# A minibinder against the ferric uptake regulation protein

A tyrosine on a helix, flanked by an arginine and near a small nonpolar patch, marks this site on the ferric uptake regulation protein from Alphaproteobacteria. The binder has 77 residues. All structures and outcomes here are a prediction model's estimates, not laboratory measurements.

Target sequence: MTDIIREKFEKAQIRVTPQRALIVETIMESSDHPDADLIYRRAIQKDSSVSVATTYRTLNLLEEAGILRKLNMQDGKVRYEIEREDHNHLVDVENERIHEFKDERLGALMREIVGNMGYDVESFRVEVVGKKRGNTECGCIQIKVY

Starting binder: SPRLRREIAELVDRFAERIGLPGSEKEKMLKFFMGILARGLPKEEIELEIIGYVAARVKDSADMEWFLDELERILNQ

In silico complex, binder last:
């Protein structure tokens, strides 16, 4: 794990520091797509010298370097995850949940559409905003392509 | 403190001018920051609330770094 983190930093030409490594490790150990507040609170449990400002500076630096990805939620909070290929999200704004999914049919459709435009797909990700079905059985889904 | 409230209000003015923030959004930011300051929170909690507000709305990293530098200077006085 530490060597993989170091390789990502080296490719991005970013110096590895103990606090930068700690922030990445904190996110990697998280399965709940934490926001910066939660990342900070988890990081200080491991190293009480971590500051709020350092946490945000590190997150911004890593996001710019492509090591992290920001997930912009409609609740006004930004959540984070380690950048990974073909990791699609279903966002349930009402319940504040993010579900991950993967389906080969999405790749096939993207290659067909983009191919008809004269391009090869290098990568894609899909974010779907959905409402859980209930008494009304309304399946309102909004799709975003990044 | 009156000094902290004044300096934070001045920060909002300078930041809004820097990023071209519309007057209505500037007033929302100012109101939010003043509300946080009125709660008597520890410095770290003030930082979390104020920085979180800006980070959710600001895309440019240079603007964010500028804001962080200014806020830290004000809060560490």
């Amino acid at each position: 794990m530490t060597d993989i983190i170091r390789e990502k930093f080296e490719k991005a030409q970013i110096r590895v520091t103990p606090q930068r490594a700690l922030i990445v490790e904190t996110i990697m150990e998280s399965s709940d797509h934490p926001d910066a507040d939660l990342i900070y609170r988890r990081a200080i449990q491991k190293d009480s010298s971590v500051s709020v400002a350092t946490t945000y500076r590190t997150l911004n630096l890593l996001e710019e370097a492509g090591i992290l990805r920001k997930l912009n939620m409609q609740d006004g909070k930004v959540r984070y995850e380690i950048e990974r290929e073909d990791h699609n999200h279903l966002v349930d704004v009402e319940n504040e949940r993010i579900h991950e999914f993967k389906d080969e049919r999405l790749g096939a459709l993207m290659r067909e559409i983009v191919g008809n435009m004269g391009y090869d797909v290098e990568s894609f990700r899909v974010e779907v905003v959905g409402k859980k079905r209930g008494n009304t059985e309304c399946g309102c889904i909004q799709i975003k392509v990044y | 403190s009156p000094r902290l409230r004044r300096e934070i209000a001045e920060l909002v003015d300078r930041f809004a001018e820097r990023i071209g923030l519309p007057g209505s959004e500037k007033e929302k930011m100012l109101k939010f920051f003043m509300g946080i300051l009125a709660r008597g929170l520890p410095k770290e909690e003030i930082e979390l609330e104020i920085i979180g507000y800006v980070a959710a709305r600001v895309k440019d990293s240079a603007d964010m770094e500028w804001f962080l530098d200014e806020l830290e200077r004000i809060l560490n006085q």

The binder's helix 3 lies across target Tyr56, Val52, Tyr40 and Asp37, while its helix 4 brings acidic side chains to target Arg57. Each trial makes substitutions in the parent, the best binder so far, and is judged against it.

## Trial 1: E45A+L48F

Binder Glu45 forms a salt bridge with target Arg41, and binder Leu48 rests against target Asp37, Tyr40 and Val52. The predicted effect is negative.

Phe48 also reaches target Ala36 and Tyr56, but Ala45 has no stable contact. Either the lost charge pair or the bulkier ring could be responsible.

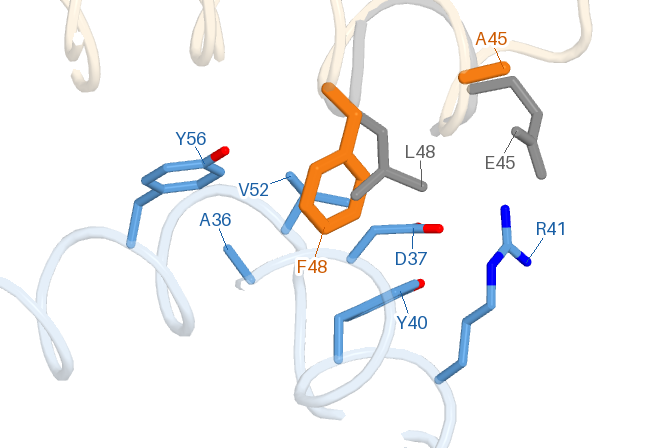
E45A+L48F near target Tyr40, Arg41 and Tyr56, with old side chains gray, new ones orange and target residues blue. Throughout, dashed lines are the polar contacts of just the one model drawn; the text follows the consensus of the predictions, so the two can differ.

## Trial 2: E47I

Binder Glu47 lies against target Val52. The substitution is predicted to be severely damaging.

The model can no longer place the binder reliably. A nonpolar neighbor for valine seems reasonable, but this position may need a polar or charged group.

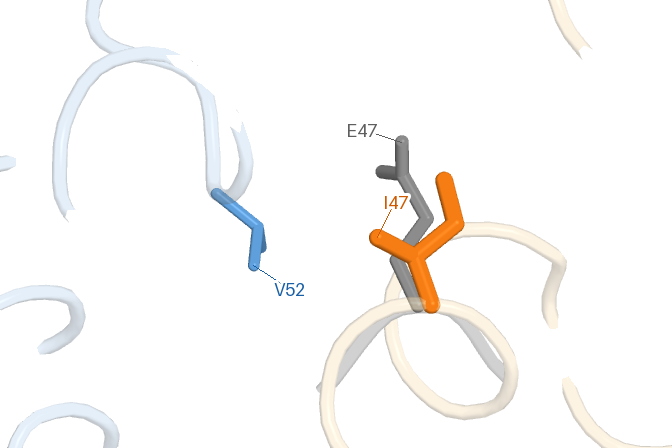
E47I beside target Val52.

## Trial 3: E65K+E72R

Binder Glu65 and Glu72 both form salt bridges with target Arg57, and Glu72 also touches target Ala53. The pair is predicted to impair binding greatly.

No reliable arrangement emerges. Reversing both charges probably turns attraction to Arg57 into repulsion, though their separate costs are unknown.

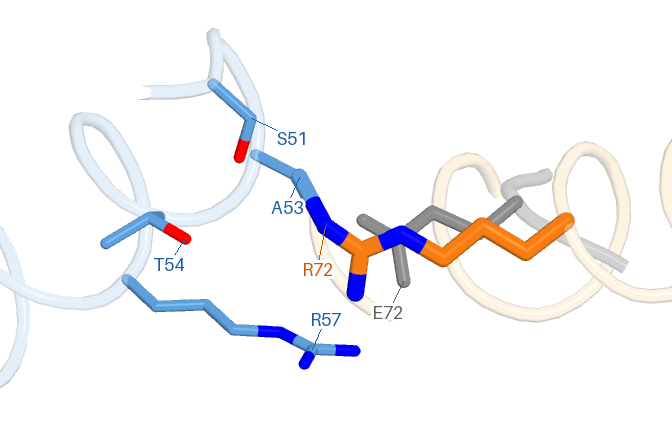
E72R near target Ala53 and Arg57.

## Trial 4: E44D

Binder Glu44 only grazes target Tyr40 and Val52. Here the predicted effect is positive.

Asp44 settles against Tyr40 and hydrogen-bonds to it, the shorter chain apparently positioning its carboxylate better. E44D is carried forward.

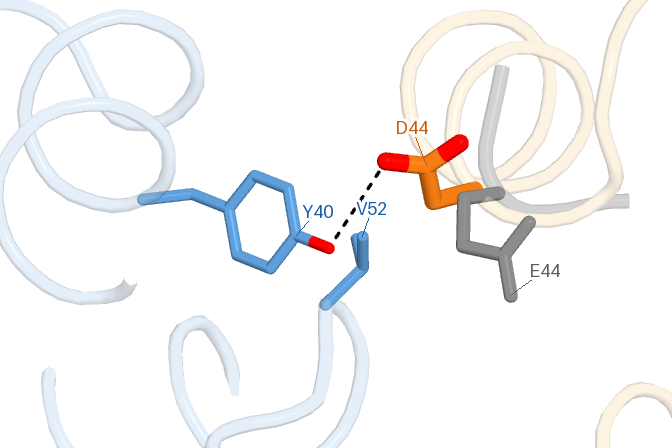
E44D with target Tyr40 and Val52.

## Trial 5: A55E

Binder Ala55 sits against target Tyr56. The substitution is predicted to be tolerated, with no clear gain, so the parent stays.

Glu55 keeps that contact, reaches target Val78 and hydrogen-bonds to target Tyr80. Binder Leu68 gains Tyr56, but binder Glu65 and Glu72 lose close packing with target Arg57 and Ala53, respectively. These shifts may cancel.

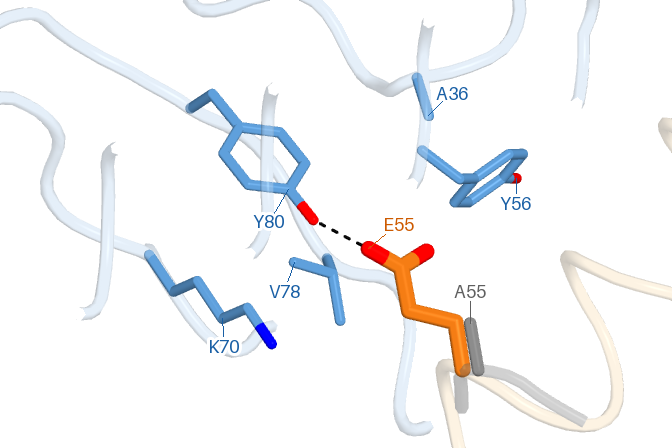
A55E among target Tyr56, Val78 and Tyr80.

## Trial 6: E65Q

Binder Glu65 lies along target Arg57 and pairs with its charge. The change is predicted to impair binding.

Gln65 still touches Arg57 but cannot form the salt bridge. Since the two side chains are similar in size, charge probably matters in this parent, although contacts also shift elsewhere, including looser packing of binder Asp44 against target Tyr40.

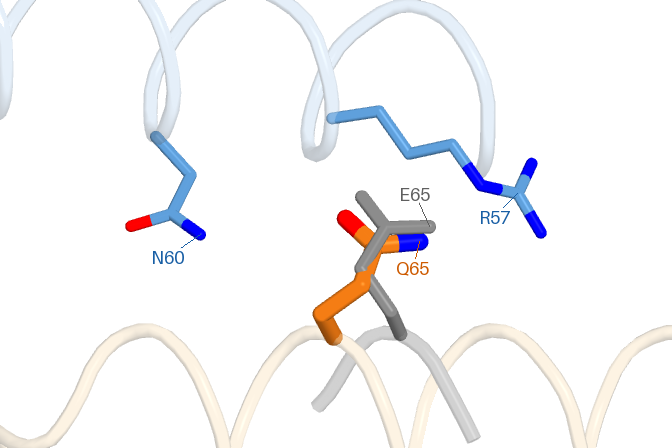
E65Q near target Arg57 and Asn60.

## Trial 7: E45D

Binder Glu45 makes a salt bridge to target Arg41. For this shortening, the predicted effect is negative.

Asp45 retains the bridge, so the contacts do not explain the result. Glutamate's longer reach or greater preference for helices may contribute.

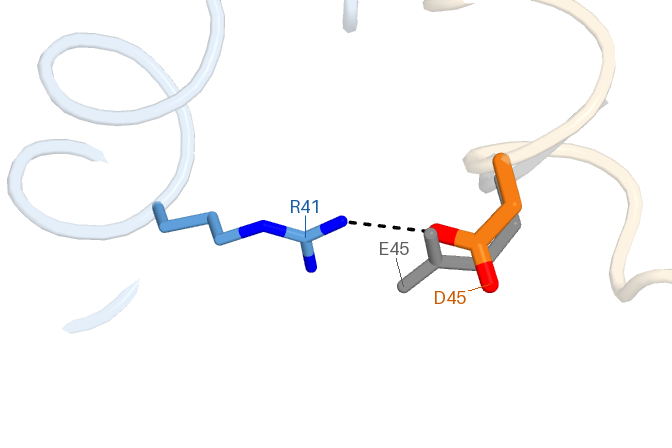
E45D opposite target Arg41.

## Trial 8: E47Q

Binder Glu47 contacts target Val52. The substitution is predicted to be damaging.

Gln47 keeps the contact and fares less badly than isoleucine did. Polarity alone seems insufficient; the negative charge may help, although no charged partner is apparent.

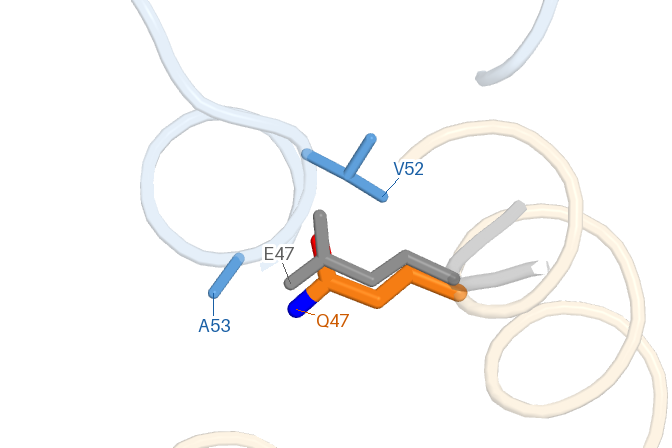
E47Q beside target Val52 and Ala53.

## Trial 9: D44E+L68V

Binder Asp44 hydrogen-bonds to target Tyr40, while binder Leu68 touches target Ala53 and Arg57. The predicted effect is strongly negative.

Glu44 exchanges Tyr40 for target Val52, and Val68 keeps leucine's partners. Undoing E44D may cost something, as may valine's shorter reach and poorer fit to a helix, but the trial does not separate them.

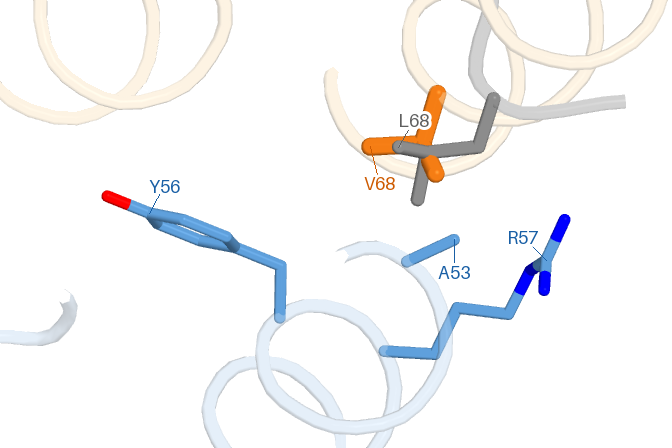
L68V near target Ala53, Tyr56 and Arg57.

## Trial 10: I51E

Binder Ile51 nestles against target Val52 and Tyr56. This substitution is predicted to impair binding severely.

Glu51 keeps only Tyr56. The backbones of binder Gly52, Ala55 and Ser61 gain hydrogen bonds to target Tyr56, Lys70 and Asn60, respectively, while packing against target Tyr40 and Ala53 is lost. Partly burying a carboxylate may cost more than the new bonds return.

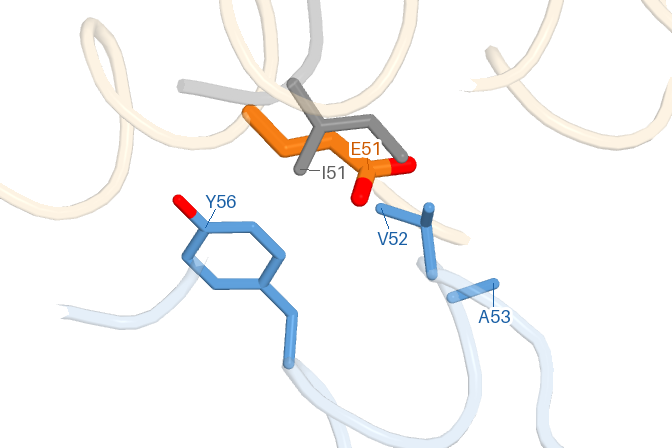
I51E with target Val52, Ala53 and Tyr56.

## Trial 11: M64L+L68W

Binder Met64 brushes target Asn60, and binder Leu68 meets target Ala53 and Arg57. Together the substitutions are predicted to be highly damaging.

Leu64 remains peripheral, while Trp68 trades Ala53 for target Tyr56. Binder Ile51 now touches Ala53, and binder Asp44 loses packing against target Tyr40. The large indole may displace the helices, though M64L cannot be excluded.

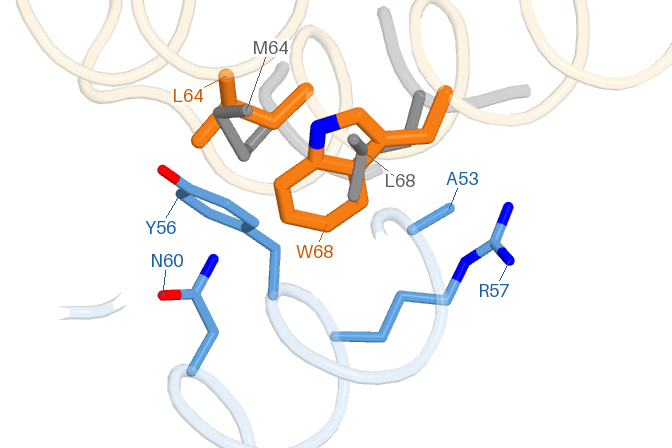
M64L+L68W near target Tyr56, Arg57 and Asn60.

## Trial 12: D44E+I51N

Binder Asp44 holds target Tyr40 through a hydrogen bond, and binder Ile51 touches target Val52 and Tyr56. The combination is predicted to improve binding.

Glu44 moves to Val52, and Asn51 lies against Tyr56. The backbones of binder Leu48 and Gly52 now hydrogen-bond to Tyr56, while binder Ala55 leaves that ring and bonds through its backbone to target Lys70. A small, neutral amide may allow this seating without burying a charge as Glu51 would. Both substitutions are carried forward.

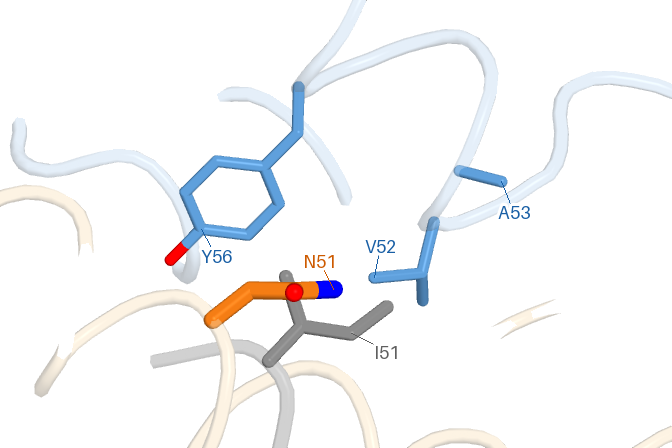
I51N with target Val52, Ala53 and Tyr56.

## Trial 13: E47H

Binder Glu47 still rests against target Val52. The predicted effect is sharply negative.

His47 preserves that contact, and binder Glu44 gains a hydrogen bond to the Val52 backbone. However, binder Leu48 loses its bond to target Tyr56, and binder Glu72 leaves target Ala53. Removing the acid at position 47 again appears costly.

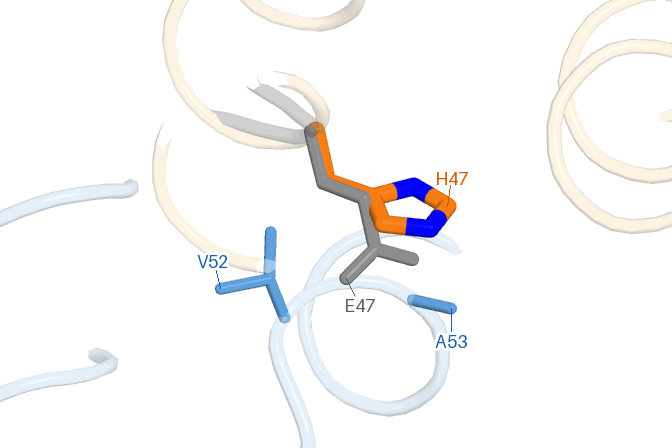
E47H beside target Val52 and Ala53.

## Trial 14: E44T+A55L

Binder Glu44 touches target Val52, and the backbone of binder Ala55 bonds to target Lys70. The pair is predicted to be very damaging.

The model finds no dependable placement for the binder, so there are no contacts to explain the result or divide the blame.

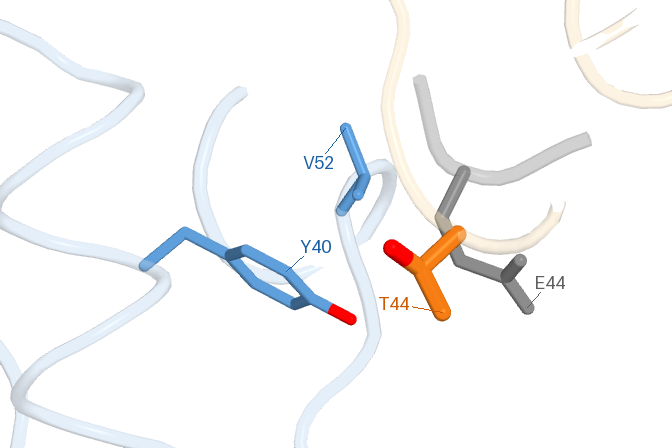
E44T near target Tyr40 and Val52, with the variant laid onto the parent's pose.

## Trial 15: E47F

Binder Glu47 borders target Val52. An aromatic ring here is predicted to impair binding greatly.

Phe47 touches Val52 too, so contacts offer no explanation. Every replacement tried at this position removes a negative charge, a plausible common cause.

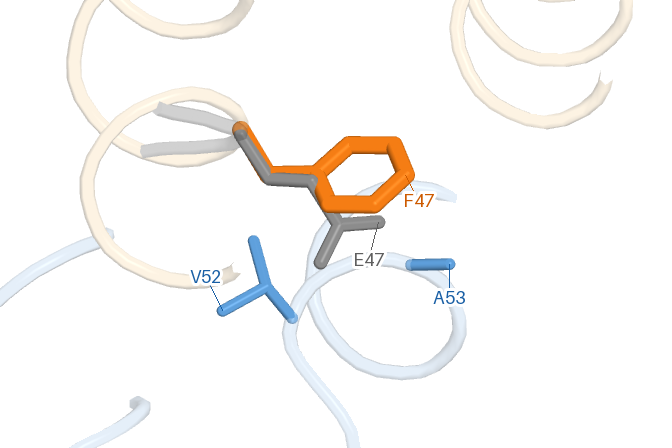
E47F beside target Val52 and Ala53.

## Trial 16: A55N+E65I

Binder Ala55 has its backbone bond to target Lys70, while binder Glu65 now only skims target Asn60. The pair is predicted to be tolerated, without advantage, and is not kept.

Asn55 touches target Tyr56 and hydrogen-bonds to target Asn60 and Tyr80, whereas Ile65 has no lasting contact. Binder Leu48 and Ser61 lose their backbone bonds, perhaps offsetting the gains. Glu65 may matter less in this parent because it no longer pairs with target Arg57.

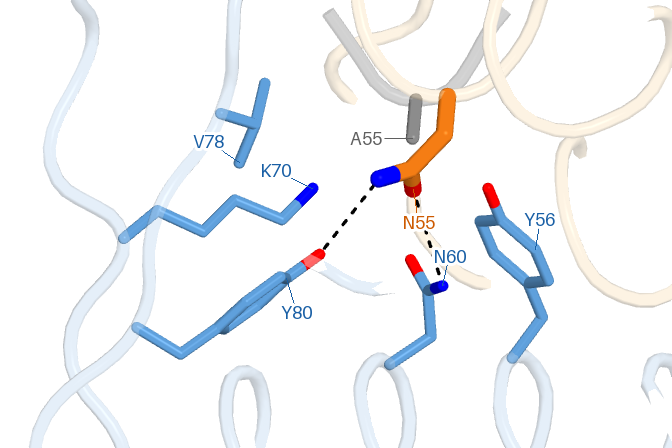
A55N among target Tyr56, Asn60 and Tyr80.

## The best design and what the target wants

The best design comes from trial 12: SPRLRREIAELVDRFAERIGLPGSEKEKMLKFFMGILARGLPKEEIELEINGYVAARVKDSADMEWFLDELERILNQ

Its interface is modelled with confidence, and it is predicted to bind far better than the starting binder. Because position 44 has returned to glutamate, that comparison isolates I51N.

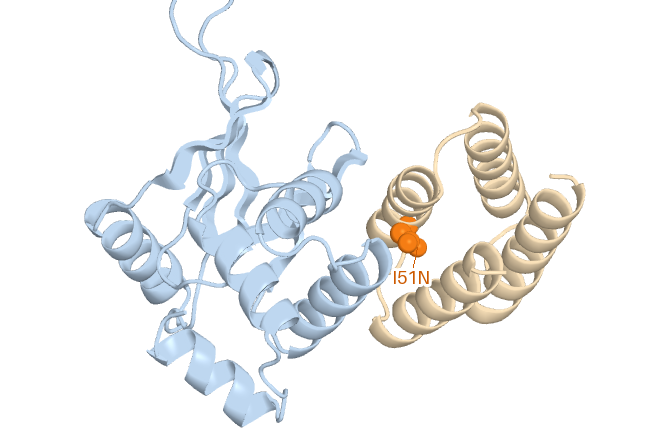
The final complex, with the target pale blue, the binder pale orange and the side chain that differs from the start as orange spheres.

The predictions favor a binder that surrounds target Tyr56, with a small neutral amide at binder position 51 and backbone hydrogen bonds from binder Leu48 and Gly52. Binder Leu48 also covers target Asp37, Tyr40 and Val52, while binder Leu68 lies against target Tyr56 and Arg57. Both leucines are best retained, although their replacements were tested only in pairs.

Acidic side chains suit the target's arginines: binder Glu45 for Arg41, and binder Asp69 and Glu72 for Arg57. Binder position 47, beside target Val52, favors glutamate over every alternative tried. Binder position 44 accommodates either acid, depending on context, and position 55 accepts alanine or some polar residues.

The predictions argue against positive charges facing target Arg57, an acid at binder position 51, shortening binder Glu45 and replacing binder Glu47. Extra contacts alone are a poor guide, since several variants gain them with no predicted benefit.